Redesigning a two-helix contact surface on 2-C-methyl-D-erythritol 2,4-cyclodiphosphate synthase

The site addressed here poses a mixed chemical problem. It is built mostly from loops, in which small and greasy residues (alanine, proline, valine, isoleucine) lie among charged ones (arginine, aspartate) and exposed backbone. A binder must therefore cover nonpolar patches while still offering partners to the charges and to the polar backbone. The target, 2-C-methyl-D-erythritol 2,4-cyclodiphosphate synthase, is an enzyme of the non-mevalonate route to isoprenoids. No complex was made or measured: structures and binding effects alike were computed.

Target sequence: MTNTRIGLGSDSHRFDAQRPLILGGVPIANADGLAGHSDADVLTHAIIDALLGAAALGDIGSHFPPDDPTWAGADSIDLLRRTVASLRERRYRVGNVDATVIAERPRLRPHVAAMRERLAQALEVPPDAVSVKASTAEGMGALGRGEGIHAQAIALIERLD

Starting minibinder sequence: DEDEEEFRRAVRFLRYFANNNKPKLAEDYVLEYYREWREENGLEDPEEAKEEFLRRLREKGREYFPDDERGEGKEAFRAAIRAVAARA

In the starting model, two binder helices met the target. On helix 1, binder R9 formed a salt bridge with target D32 and an H-bond to the backbone of A31, while binder F13, Y16 and F17 covered target R19, P20 and I22. On helix 2, binder L25, D28, Y29 and Y33 lay against target P27 and A29. Between the helices, binder K22 H-bonded to the backbone of target G73. Each mutant below was compared with the parent sequence, meaning the best design up to that point.

1. The first mutant carried L25->M, at the start of helix 2. Computed binding went up, and the swap was kept. The parent leucine had rested on target P27; the methionine touched both P27 and I22. A flexible, nonpolar side chain probably suits this greasy patch, where it can reach two residues at once.

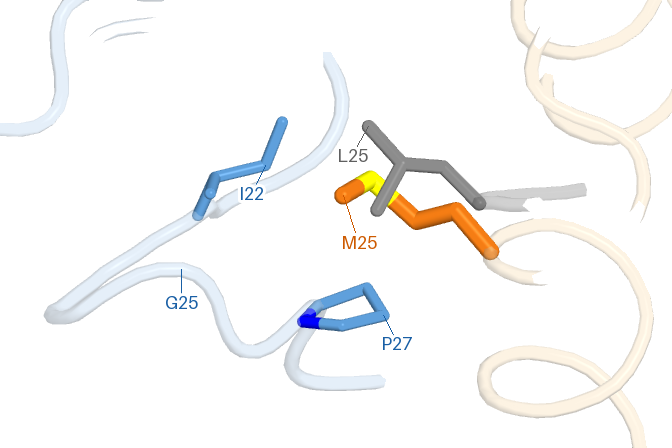
Close-up of L25->M, with the old side chain in gray, the new one in orange and target residues I22, G25 and P27 in blue. Only one of the repeated predictions is pictured each time, with dashes for its possible hydrogen bonds; the description keeps to bonds found in a majority of the models.

2. The next swap was F17->V, on the target-facing side of helix 1. Predicted binding went down sharply, so the parent sequence stood. F17 had packed against target P20, whereas the model could not place V17 with any certainty. Valine is also nonpolar but much smaller, and the likely cost was lost contact area over the proline.

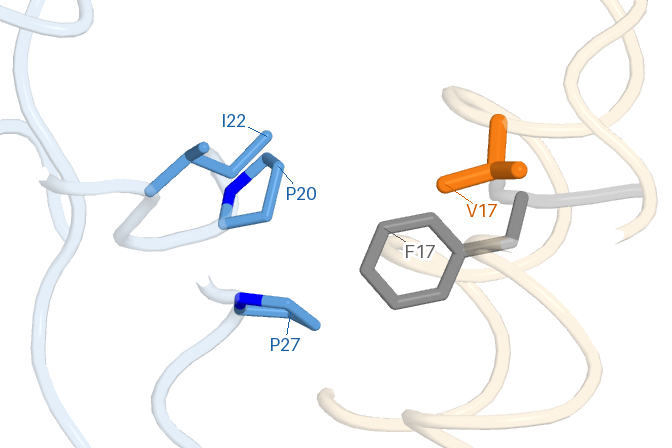
Close-up of F17->V, with target residues P20, I22 and P27.

3. In the R9->L mutant, the change fell on helix 1, opposite an acidic residue. Computed binding went down, and the swap was dropped. The parent arginine had paired with target D32 and H-bonded to the backbone of A31. Leucine can do neither, which may explain the loss, although its position was not reliably modelled.

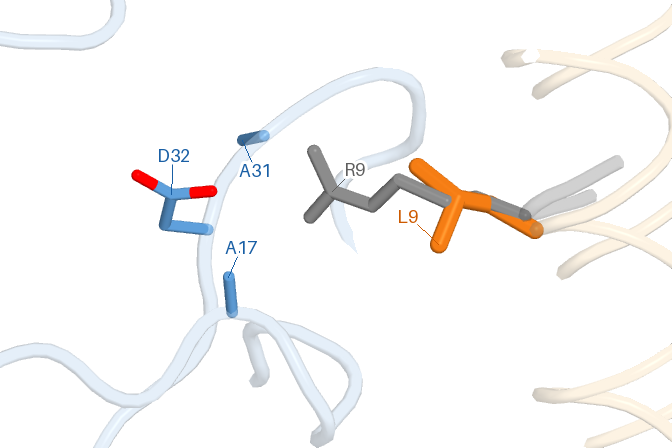
Close-up of R9->L, with target residues A17, A31 and D32.

4. The same position was then given an aromatic ring, R9->F. Predicted binding dropped a long way, further than with leucine, and R9 was retained. Again the salt bridge to target D32 and the H-bond to the A31 backbone had no replacement, and the new residue had no dependable placement. A bulky uncharged ring appears to be a poor answer to an aspartate.

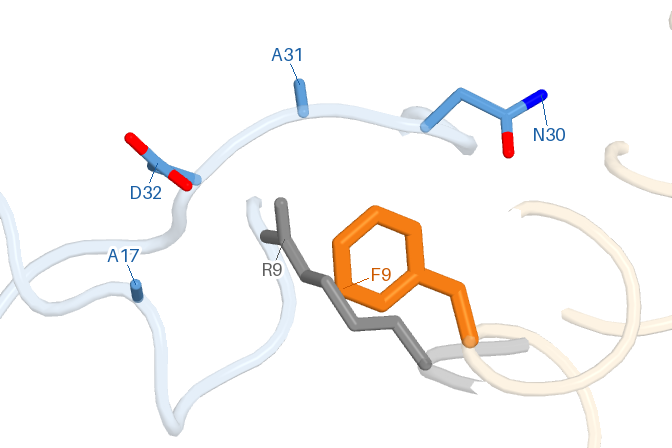
Close-up of R9->F, with target residues A17, N30, A31 and D32.

5. Two helix 1 positions changed together in F13->G + F17->W. Computed binding fell steeply, and the parent sequence was unchanged. F13 had covered target Q18, R19 and P20, and F17 had covered P20; neither replacement was placed with confidence. Glycine has no side chain with which to cover anything, but the pair was tested only as a pair, so the damage cannot be assigned to either swap.

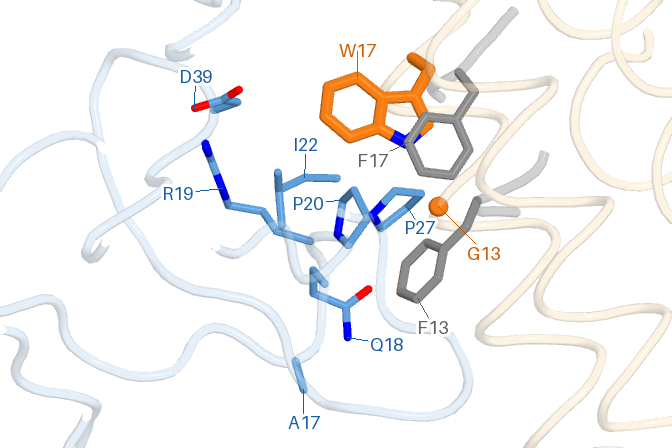
Close-up of F13->G + F17->W, with target residues A17, Q18, R19, P20, I22, P27 and D39.

6. The E6->N mutant altered the beginning of helix 1. Predicted binding rose, and N6 joined the parent sequence. E6 had made only marginal contact with target N30, while N6 sat firmly against it. Nearby, binder R9 gave up its H-bond to the A31 backbone but now packed on N30 and A31, and binder R12 gained an H-bond to the backbone of A17. The salt bridge between binder D28 and target R118 disappeared. A small, neutral, polar side chain seems to fit beside N30, and the gain may owe much to the neighboring arginines.

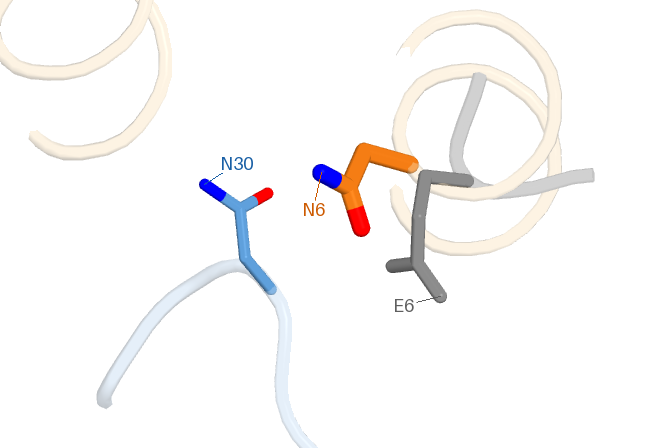
Close-up of E6->N, with target residue N30.

7. Two helix 2 swaps were combined in D28->E + E36->A. Computed binding improved, and both were carried forward. D28 had touched target P27; E28 kept that contact and added a salt bridge to R118. E36 had H-bonded to target N30, a bond that A36 could not make, and binder Y29 lost its H-bond to the N30 backbone. Glutamate's extra length may help its negative charge meet R118, but the two swaps were never separated.

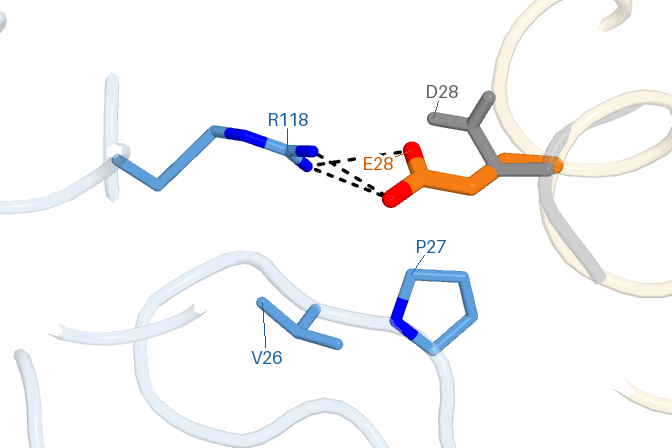
Close-up of D28->E, with target residues V26, P27 and R118.

8. Position 17 was revisited with F17->S. Predicted binding collapsed, and phenylalanine stayed. F17 had covered target P20 and I22, while S17 held no lasting contact. Binder F13 was disturbed too, losing A17, Q18 and R19 and moving onto P27. A small, polar side chain is presumably a weak substitute for an aromatic ring on a nonpolar patch.

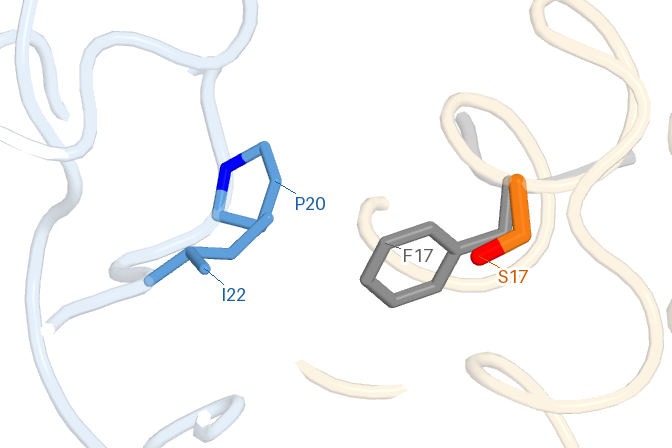
Close-up of F17->S, with target residues P20 and I22.

9. The Y29->S mutant removed an aromatic ring from helix 2. Computed binding was essentially unchanged, and the parent sequence was retained. Y29 had packed on target P27 and A29; S29 still touched P27 but not A29, and binder F13 lost its contact with A17. The tyrosine ring therefore seems to contribute little here, at least in the model.

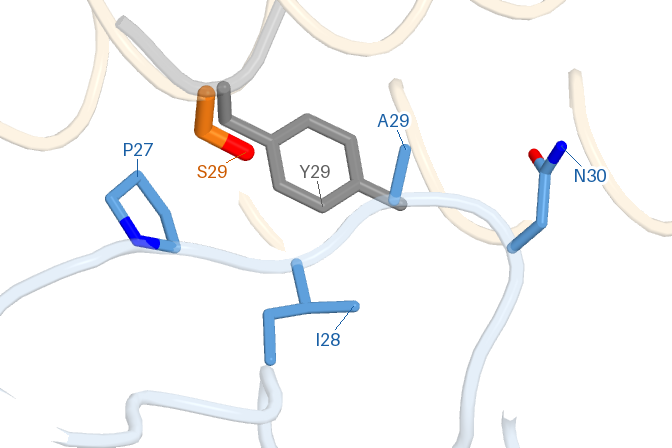
Close-up of Y29->S, with target residues P27, I28, A29 and N30.

10. At the start of helix 1, N6->S was tried next. Predicted binding went down, and N6 remained. S6 did H-bond to target N30, against which N6 had packed. However, binder R9 lost its packing on N30 and A31, and binder R12 lost its H-bond to the A17 backbone; a new salt bridge from binder K22 to target D39 did not make up the difference. The smaller residue possibly cost more through its neighbors than it gained directly.

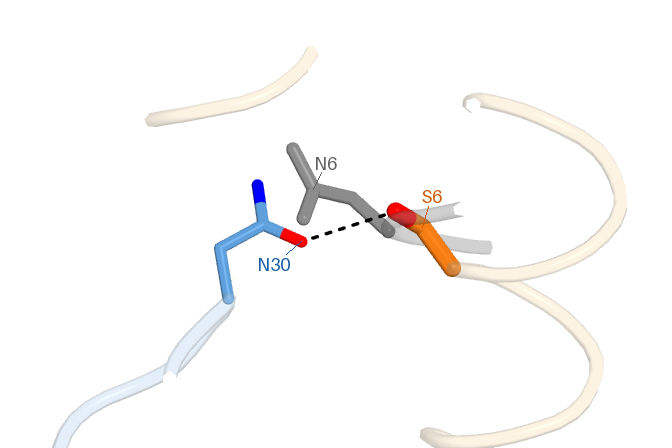
Close-up of N6->S, with target residue N30.

11. On helix 2, the swap was E32->N. Computed binding increased, and N32 entered the parent sequence. E32 had lain against target H111, whereas N32 formed an H-bond to the backbone of P27. Binder Y33 lost its contact with A29 in the process. A short, neutral amide is probably well matched to exposed backbone at this point.

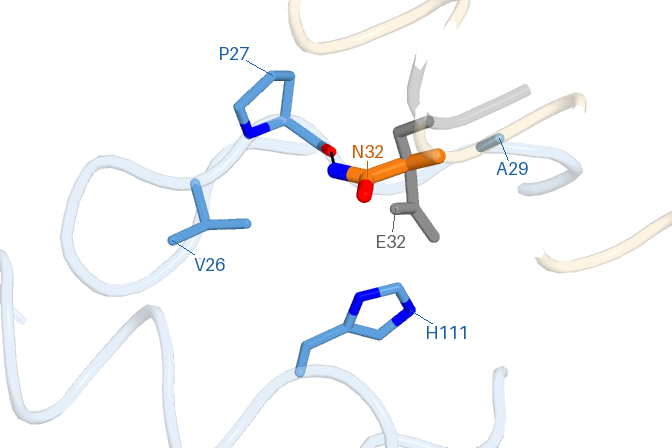
Close-up of E32->N, with target residues V26, P27, A29 and H111.

12. A positive charge was placed at position 6 by N6->K. Predicted binding decreased, and asparagine was kept. K6 still packed on target N30, so direct contact alone does not account for the result. As with serine, binder R9 lost its packing on N30 and A31, and binder R12 its H-bond to the A17 backbone. Repulsion between the lysine and these nearby arginines is one possible cause.

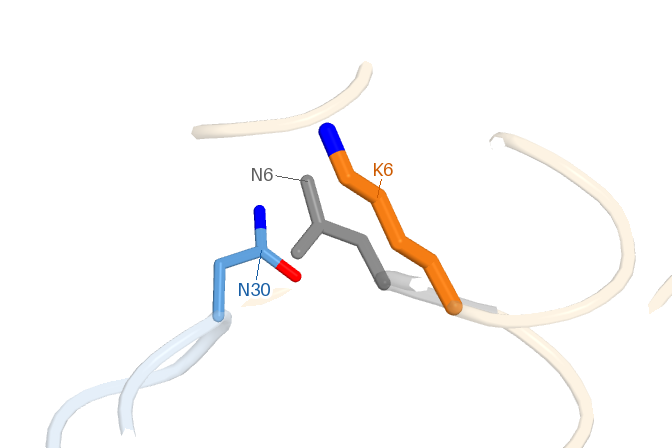
Close-up of N6->K, with target residue N30.

13. One swap on each helix made up R12->E + Y33->M. Computed binding held level, and neither was adopted. R12 had H-bonded to the backbone of target A17 and packed on Q18; E12 kept no stable contact. Y33 had packed on target N30, while M33 moved to A29, and binder Y16 formed an H-bond to R19. Those new contacts may have offset the loss at position 12, but the pair alone cannot show it.

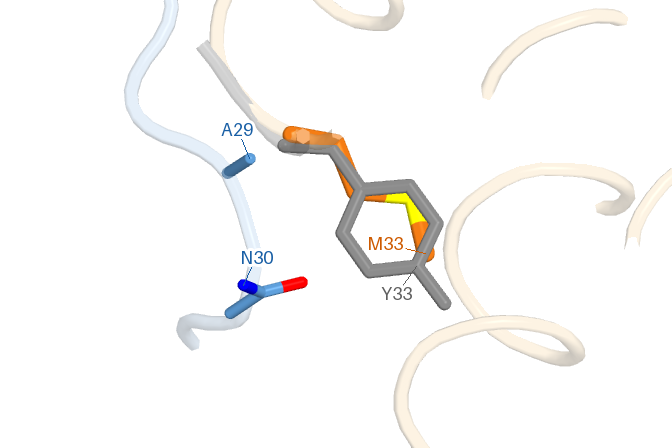
Close-up of Y33->M, with target residues A29 and N30.

14. The next mutant, N41->T + E51->R, changed residues on helices 2 and 3. Predicted binding went up, and both swaps were retained. Neither position touched the target before or after, so the contacts offer no explanation, and the gain cannot be divided between the two.

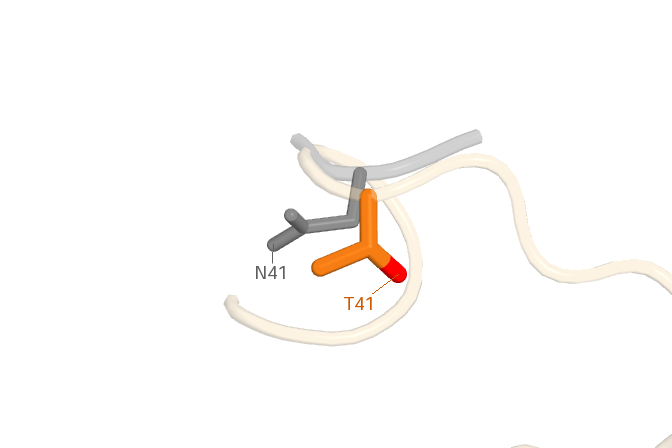
Close-up of N41->T, with no target residue near enough to be drawn.

15. Finally, R12->E was tested alone. Computed binding fell heavily, and R12 was kept. The H-bond to the A17 backbone and the packing on Q18 vanished without replacement. Binder R9 exchanged its packing on target N30 and A31 for an H-bond to the A31 backbone, and F13 lost A17. Reversing the charge probably disrupts this cluster. The milder result alongside Y33->M came from an earlier parent sequence, so the difference cannot be credited to M33 with certainty.

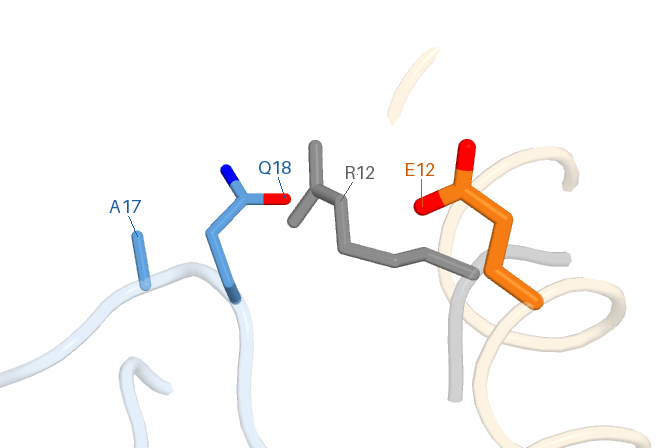
Close-up of R12->E, with target residues A17 and Q18.

The best design was thus the parent sequence left after the last mutant, carrying L25->M, E6->N, D28->E, E36->A, E32->N, N41->T and E51->R. Its predicted binding was far better than that of the starting design.

Final minibinder sequence: DEDEENFRRAVRFLRYFANNNKPKMAEEYVLNYYRAWREETGLEDPEEAKREFLRRLREKGREYFPDDERGEGKEAFRAAIRAVAARA

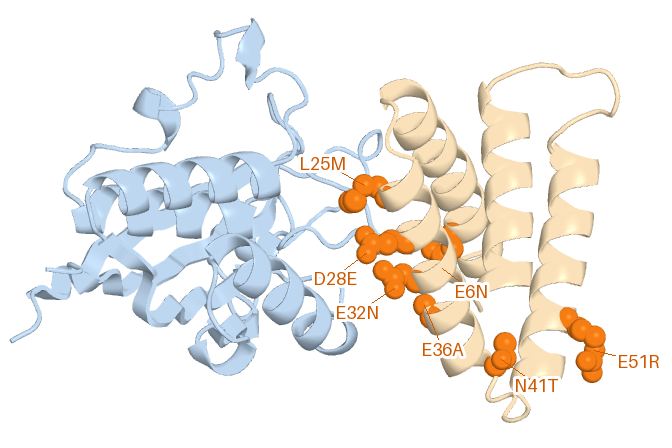
The whole final complex, with the target in pale blue, the binder in pale orange and the side chains that differ from the start as orange spheres.

Taken together, the predictions favor a binder that treats this site as a greasy strip edged with charge. Over target P20 and I22 they favor phenylalanine at position 17: valine and serine both fared much worse, as did tryptophan, though only alongside F13->G. Methionine at 25 was preferred to leucine beside I22 and P27. Facing D32, position 9 appears to need arginine rather than a nonpolar residue. Arginine also looks best at 12, near A17 and Q18, with the doubt left by the paired mutant.

Next to N30, asparagine at 6 outranked glutamate, serine and lysine, apparently because it suited the neighboring arginines as well as N30 itself. Asparagine at 32 was favored for reaching the P27 backbone. Glutamate at 28 is a reasonable partner for R118, but its benefit was never separated from that of E36->A. Position 29 seems tolerant, since serine matched tyrosine. What the predictions advise against is shrinking the aromatic at 17, removing the charge at 9, or judging a swap by its own contact alone.